The starting design is a 116-residue nanobody set against a chorismate mutase from a Spirochaetales bacterium. All structures and binding effects described here come from computer prediction, not from experiments.

Target sequence: MESRVVAIRGAIQIAEDSCTAIGEATGRLFHAICMANTLLEEEMISIMFSLTPDLKSMNPATALRRNYPSIMVPLFCTQEAVIEGMLPRTIRVIIHCYSTREEIKHIYLDGAATLRRDLENNYS

Starting nanobody: EVKLVESGGGLVQPGGSLRLSCAASGSISSFYAIGWYRQTPGKQRDLVADIESRGHIYYGDSVKGRFTISRDNTKNTVYLQMNSLKPEDTAVYYCYGMVTLNDIYWGQGTQVTVSS

Predicted structure:
């Protein structure tokens, strides 16, 4: 299959609003996406995070740079809208990248696994 | 430069077990991740298992519950215990080490064949 631009989604729910929890969760989520999709940084176009409003202690983009100090891919982070019934304490990510893979694996960890039950992954 | 050397592959009957080893030339505690991929003829390499630097372990869907990855940082060695082997587990198993997001090192591979 020829190379094409794809979007890979992921999410992770964490237990508490702390720099340590956000840092570890961001690293786990990003790692799981890279391994499941055999994804190298040079294939990435951009990484966009979102946080639910109850997470205030650390920017996931900052956390990712601390986990991977030499990362060069553009990073961005936004806050999620407050919607009734939303899953709390959740970090979401979308990665735009080039891929030749036929199947893309979206990654939902810990409590976020309930968001995409038909796309179950086991990076826990 | 990092060098990875696999061992422990071979021929085994269905339902059997094998233990793979991968010896690294450098300290594996400094790697972001270390683990195993496998490849069957005509297919892309698939994740089998890895351990990332904080100790989190990831398994591919087809092997979870049957395979166990572990490491010994003092020997700079990672292990893959493979139980309840099936014919579809037949593949070349590659050790890999990730030092950066673009610095991935591969071993030469070890053949595992599950056949009666």
């Amino acid at each position: 299959m020829e190379s094409r631009v794809v979007a890979i989604r992921g999410a992770i729910q964490i237990a508490e609003d702390s720099c340590t929890a956000i840092g570890e969760a961001t690293g786990r989520l990003f790692h799981a996406i890279c391994m499941a999709n055999t994804l190298l940084e040079e294939e990435m176009i951009s990484i966009m995070f979102s946080l639910t409003p109850d997470l205030k202690s650390m920017n996931p983009a900052t956390a990712l740079r601390r986990n991977y100090p030499s990362i060069m891919v553009p990073l961005f982070c936004t806050q999620e809208a407050v919607i009734e019934g939303m899953l709390p304490r959740t970090i979401r990510v979308i990665i735009h990248c080039y891929s030749t893979r036929e199947e893309i694996k979206h990654i939902y960890l810990d409590g976020a696994a309930t968001l995409r039950r038909d796309l179950e992954n086991n990076y826990s | 430069e990092v060098k990875l050397v696999e061992s422990g592959g071979g021929l085994v009957q269905p339902g059997g077990s094998l233990r793979l080893s991968c010896a690294a030339s450098g300290s594996i505690s400094s790697f972001y991740a270390i683990g195993w991929y496998r490849q069957t003829p005509g297919k892309q390499r698939d994740l089998v298992a890895d351990i990332e630097s904080r100790g989190h372990i990831y398994y591919g869907d087809s092997v979870k519950g049957r395979f166990t990855i572990s490491r010994d940082n003092t020997k700079n060695t990672v292990y893959l215990q493979m139980n309840s082997l099936k014919p579809e587990d037949t593949a070349v198993y590659y050790c890999y080490g990730m030092v950066t997001l673009n610095d991935i090192y591969w071993g030469q591979g070890t053949q595992v064949t599950v056949s009666s």

Residues are numbered sequentially along each chain, with no antibody scheme. The nanobody sits across a target helix bearing His31 and Met35. Its Leu47, Asp50, Tyr96 and Met98 surround the methionine, while Tyr32, Glu52 and Tyr58 lie against the histidine. From CDR3, Leu101 nestles among the target's Phe30, Glu41, Tyr68 and Ile71.

Each candidate is made from the current lead, initially this design, and compared with it. Mutations carry forward only when a candidate takes the lead.

What does Y96N/L101I do to CDR3?

Prediction: The pair is severely damaging. In the lead, Tyr96 covers the target's Met35 and Leu101 fills a largely hydrophobic pocket. A small polar asparagine may cover methionine poorly, but the candidate has no reliable pose, and the two effects cannot be separated.

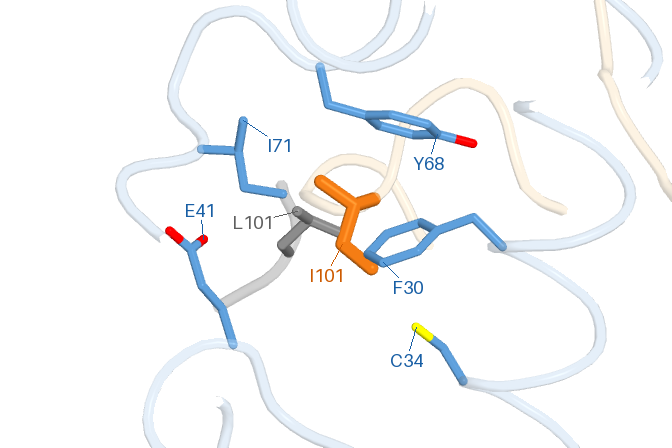
L101I beside target Phe30, Glu41, Tyr68 and Ile71, with the old side chain gray, the new one orange and target residues blue. Throughout, dashed lines are the polar contacts of just the one model drawn; the discussion ignores those that don't recur across predictions.

How does Y32L/R54H fare?

Prediction: It is a poorer binder. Tyr32 in CDR1 hydrogen-bonds to the target's Tyr68, and Arg54 in CDR2 to its Asn67. Leucine cannot make such a bond and histidine has less reach, though with the pose uncertain, either could be responsible.

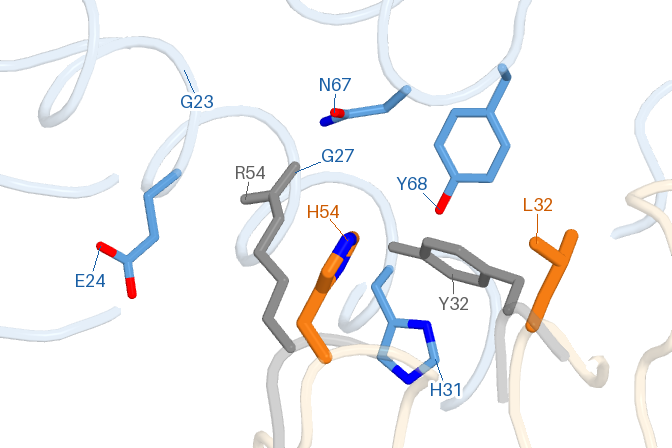
Y32L/R54H with target Glu24, His31, Asn67 and Tyr68.

What happens with N102I in CDR3?

Prediction: This mutation is highly damaging. Asn102 hydrogen-bonds to the backbone of the target's Glu41 and Glu42, which an isoleucine side chain cannot do. No convincing pose emerges.

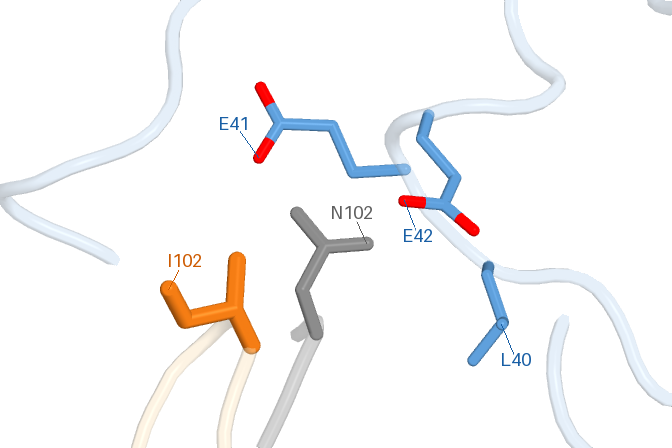
N102I, overlaid on the lead's pose, near target Leu40, Glu41 and Glu42.

And N102D at the same position?

Prediction: The candidate is a far poorer binder, again with no dependable pose. Aspartate keeps asparagine's shape but loses its hydrogen-bond donor, and its negative charge is probably unwelcome beside the target's Glu41 and Glu42.

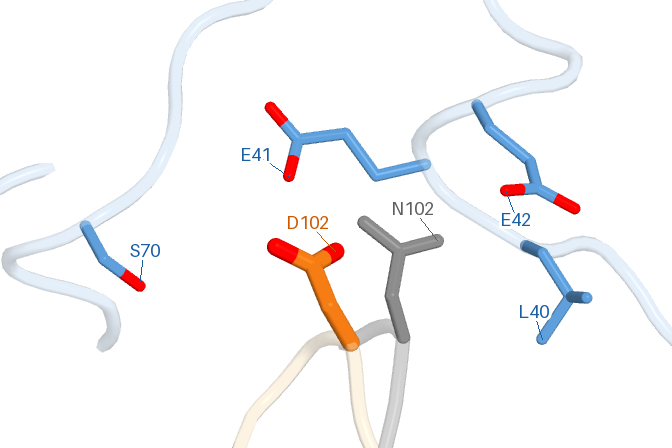
N102D, overlaid on the lead's pose, near target Glu41, Glu42 and Ser70.

What about N102S?

Prediction: Serine is tolerated, leaving the lead in place. It only grazes the target's Glu41 and Glu42, while framework Asp46 gains a salt bridge to the target's Lys105. Asparagine's hydrogen bonds thus seem dispensable when the replacement is small, polar and uncharged.

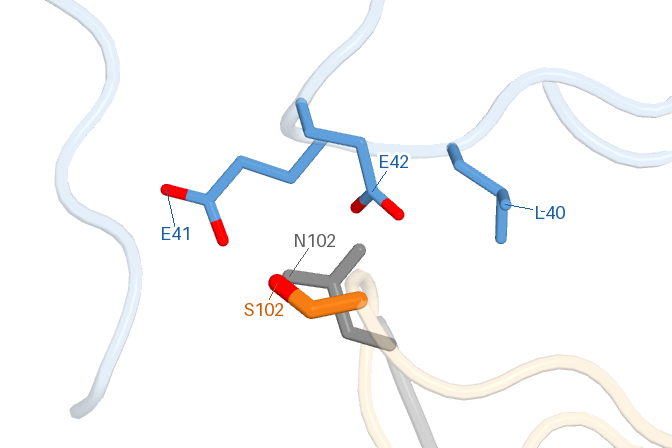
N102S beside target Leu40, Glu41 and Glu42.

How does R54E/L101I compare?

Prediction: It binds much more poorly. Arg54 rests against the target's Glu24, so glutamate there could bring repulsion. That remains a guess, since Leu101 changes too and the model cannot place the candidate with confidence.

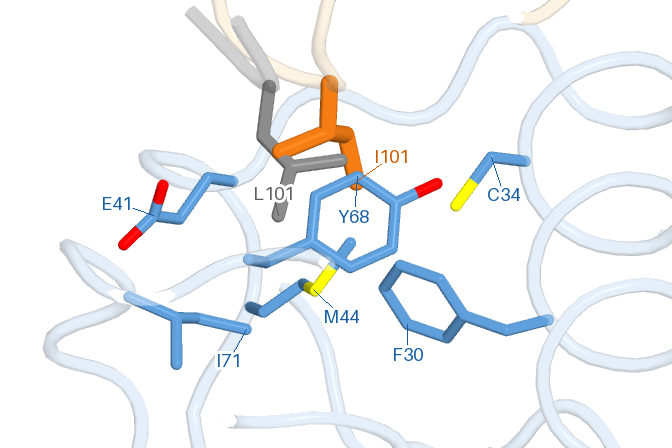
The L101I half of the pair, with target Phe30, Glu41, Tyr68 and Ile71.

What does Y32R do in CDR1?

Prediction: It is strongly advantageous and becomes the current lead. Arg32 keeps tyrosine's packing against the target's Tyr68, but now hydrogen-bonds to the backbone of the target's Asn67. In CDR2, Asp50 also gains packing on the target's His31, and His56 on its Glu24. A long, flexible donor seems to reach a backbone carbonyl that the rigid ring does not.

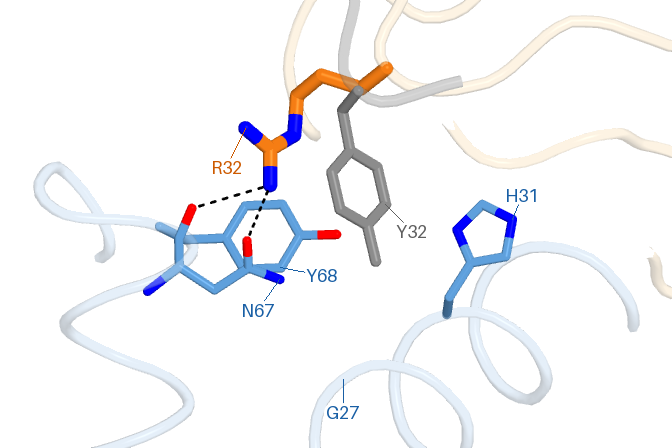
Y32R among target His31, Asn67 and Tyr68.

What comes of H56F/L101I?

Prediction: The pair is tolerated, without displacing the lead. Phe56 in CDR2 still lies against the target's Glu24 and Arg28, minus histidine's hydrogen bond to Glu24. Ile101 trades leucine's contacts for the target's Cys34, and Met98 picks up the target's His31. These gains and losses appear to balance.

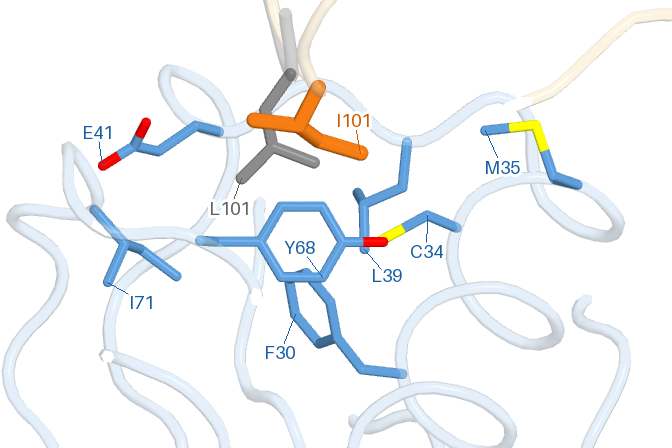
L101I with target Phe30, Cys34, Glu41 and Tyr68.

How does L101I/N102K fare?

Prediction: This is a poorer binder. Lys102 forms a salt bridge with the target's Glu41, but asparagine's bonds to the target backbone disappear, and Ile101 loses leucine's hold on the target's Phe30. An exposed salt bridge may be worth too little to cover those losses.

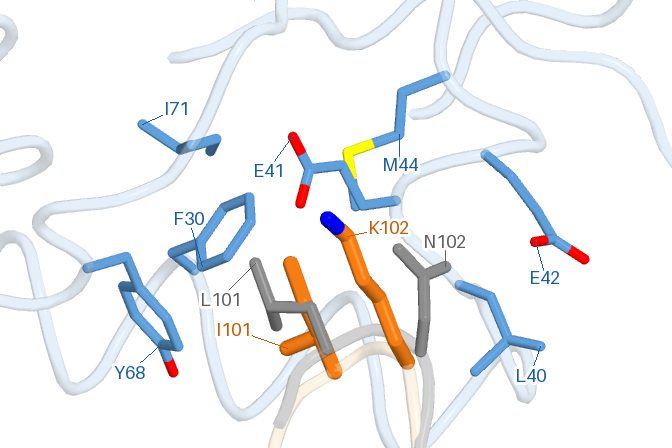
L101I/N102K with target Phe30, Glu41, Glu42 and Tyr68.

What is the effect of N102Y?

Prediction: Tyrosine is very damaging. It packs against the target's Glu41 and hydrogen-bonds to it, replacing asparagine's backbone bonds, while Asp50 loses its packing on the target's His31. The contacts hardly explain so large a drop, though the ring may be too bulky here.

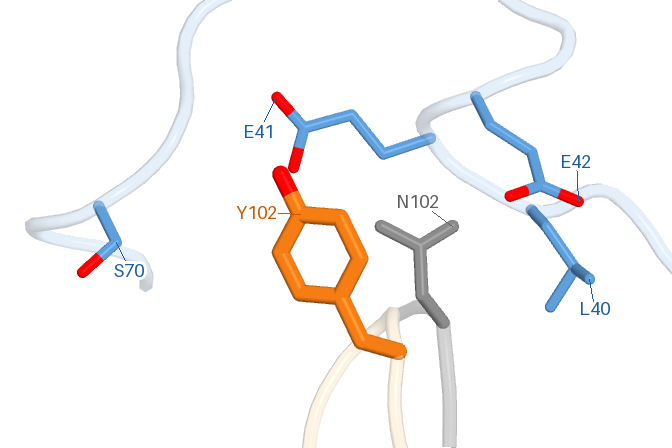
N102Y near target Leu40, Glu41 and Glu42.

What does Y58F/T100S change?

Prediction: The pair is advantageous and takes the lead. Tyr58 in CDR2 packs against the target's Ala32, and Phe58 adds the strand residues Ile107 and Leu109. Dropping the hydroxyl plausibly suits this greasy patch. Position 100 makes no lasting contact either way, but T100S could act through the shape of CDR3, which loses some contacts with the target's Leu40 to Glu42.

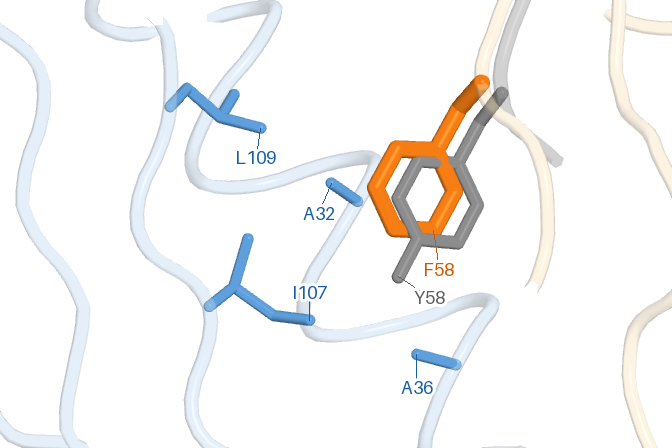
Y58F with target Ala32, Ala36, Ile107 and Leu109.

What happens with D50N/L101I?

Prediction: The result is a far poorer binder with no trustworthy pose. Asp50 in CDR2 hydrogen-bonds to the target's His31, and a neutral amide may be a weaker partner. Leu101 changes as well, so the cause is unresolved.

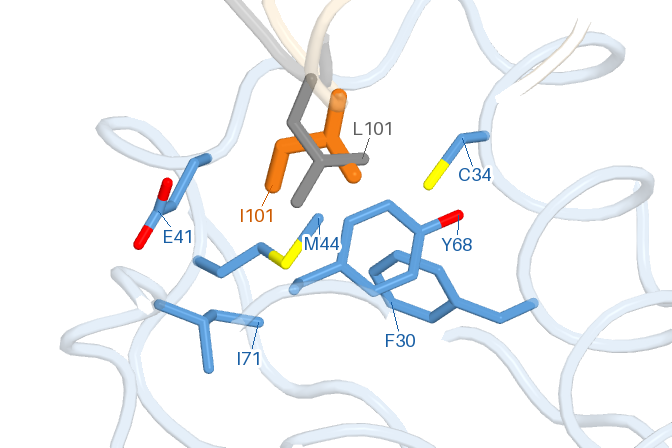
L101I with target Phe30, Cys34, Glu41 and Tyr68.

How does A33Y in CDR1 turn out?

Prediction: It is severely damaging. Ala33 only brushes the target's His31, whereas Tyr33 packs against it and bonds to the backbone of the target's Gly27. The pose shifts, however, and framework Tyr37 loses its bond to the target's Met35, as do Arg45 and Asp46 to its Arg101. The rigid ring seems to lever the nanobody out of position.

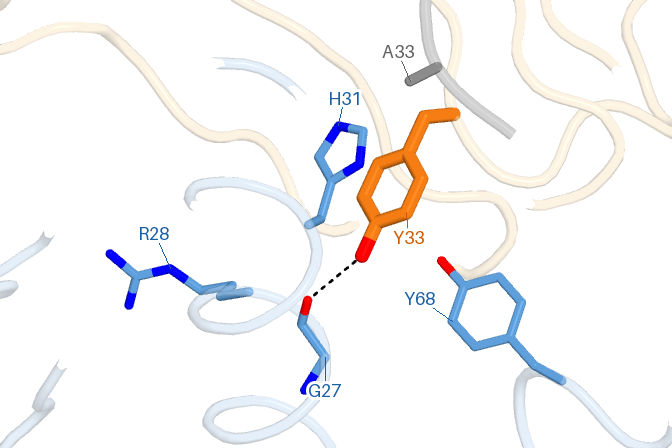
A33Y with target Gly27, Arg28 and His31.

What about L101I/N102V?

Prediction: This candidate binds far more poorly. Ile101 loses the target's Phe30, and Val102 makes no steady contact, where asparagine in this lead lightly touches the target's Leu40 to Glu42. Valine resembles the isoleucine tried earlier, suggesting that branched hydrophobic residues suit position 102 badly.

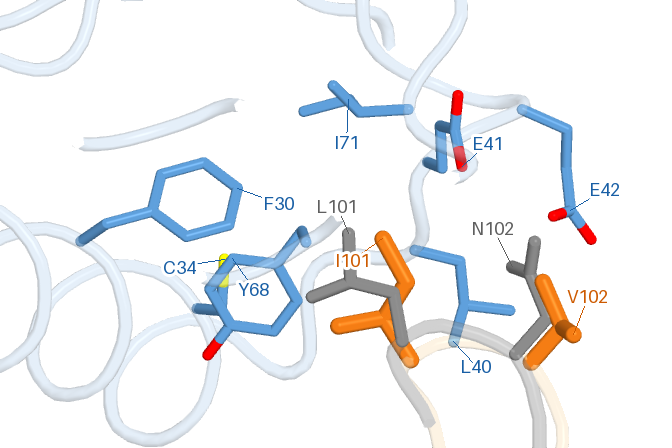
L101I/N102V with target Phe30, Leu40, Glu41 and Glu42.

What does M98N do in CDR3?

Prediction: It is damaging. Met98 packs against the target's Met35, which the shorter, polar asparagine scarcely reaches. Lost hydrophobic contact is the likely cost, even though Leu101 regains the target's Ile71.

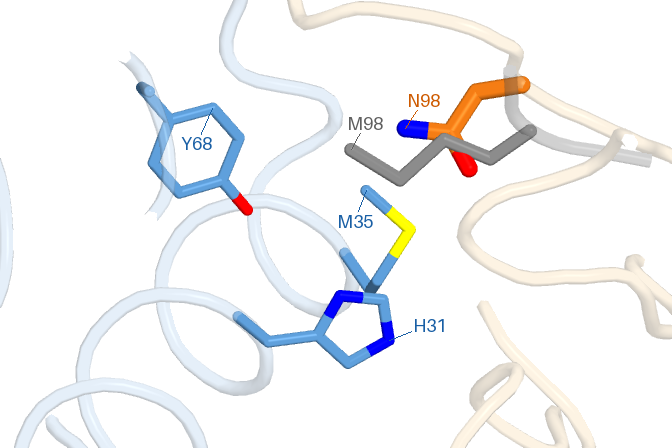
M98N with target His31, Met35 and Tyr68.

How does Y96I/I104F fare?

Prediction: It is a better binder and becomes the current lead. Ile96 retains only a light touch on the target's Met35. Further along CDR3, Ile104 has no steady contact, but Phe104 spreads over the target's Met35, Thr38, Leu39 and Leu40. Ala33 also gains Met35, while Asp50 lets go of the target's His31. The smaller residue at 96 may make room for the new ring, but neither mutation is tested alone.

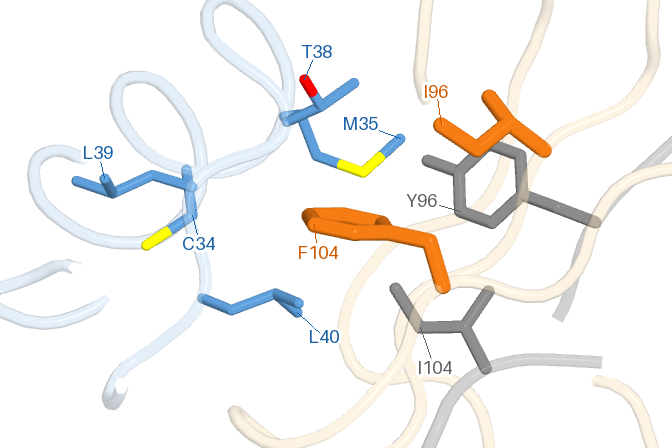
Y96I/I104F with target Met35, Thr38, Leu39 and Leu40.

What follows from R32L/A33R in CDR1?

Prediction: The change is neutral, and the lead stays. Leu32 keeps the target's His31 but gives up Tyr68 and the bond to Asn67. Arg33 extends over the target's His31, Ala32 and Met35, perhaps compensating. Its flexibility may let it fit where tyrosine disturbs the pose.

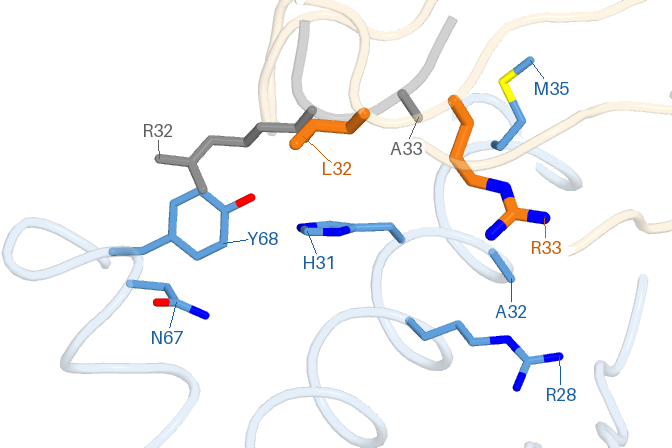
R32L/A33R with target His31, Met35, Asn67 and Tyr68.

How does H56F/L101I behave in this lead?

Prediction: It is again tolerated and is not carried forward. Phe56 keeps the packing against the target's Arg28 and loses the hydrogen bond to Glu24. Ile101 reproduces leucine's contacts, suggesting that this swap need not be harmful by itself.

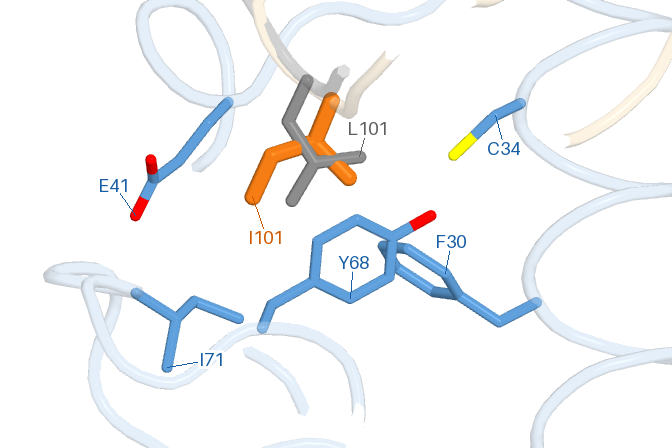
L101I with target Phe30, Glu41, Tyr68 and Ile71.

The best design overall carries Y32R/Y58F/Y96I/T100S/I104F. It is a far better predicted binder than the start, with a confidently modelled interface.

Final nanobody: EVKLVESGGGLVQPGGSLRLSCAASGSISSFRAIGWYRQTPGKQRDLVADIESRGHIFYGDSVKGRFTISRDNTKNTVYLQMNSLKPEDTAVYYCIGMVSLNDFYWGQGTQVTVSS

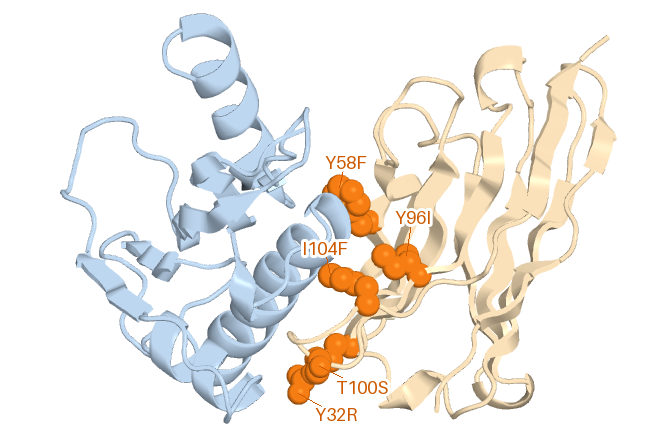
The final complex, with the target pale blue, the nanobody pale orange and side chains that differ from the start as orange spheres.

For this target, the predictions favor hydrophobic cover on and around its Met35: phenylalanine at binder position 104 paired with isoleucine at 96, and methionine at 98, supported by framework Tyr37 and Leu47. Position 101 wants an aliphatic side chain for the pocket by the target's Phe30, Tyr68 and Ile71. Phenylalanine at 58, tested only with Ser100, suits the target's Ile107 and Leu109.

Around that core, the predictions favor arginine at binder position 32, reaching the target's Asn67 backbone, and a small, neutral, polar residue at 102. The final model also pairs framework Asp46 with the target's Arg101 and Lys105, and Asp61 with its Arg116, though neither position is varied.

They disfavor acidic, bulky or branched hydrophobic residues at 102, tyrosine at 33 and asparagine at 98. Asp50 and Arg54 are safest kept, although their replacements are tested only in pairs. A new hydrogen bond or salt bridge is no guarantee of better predicted binding, especially when existing contacts are lost to make it.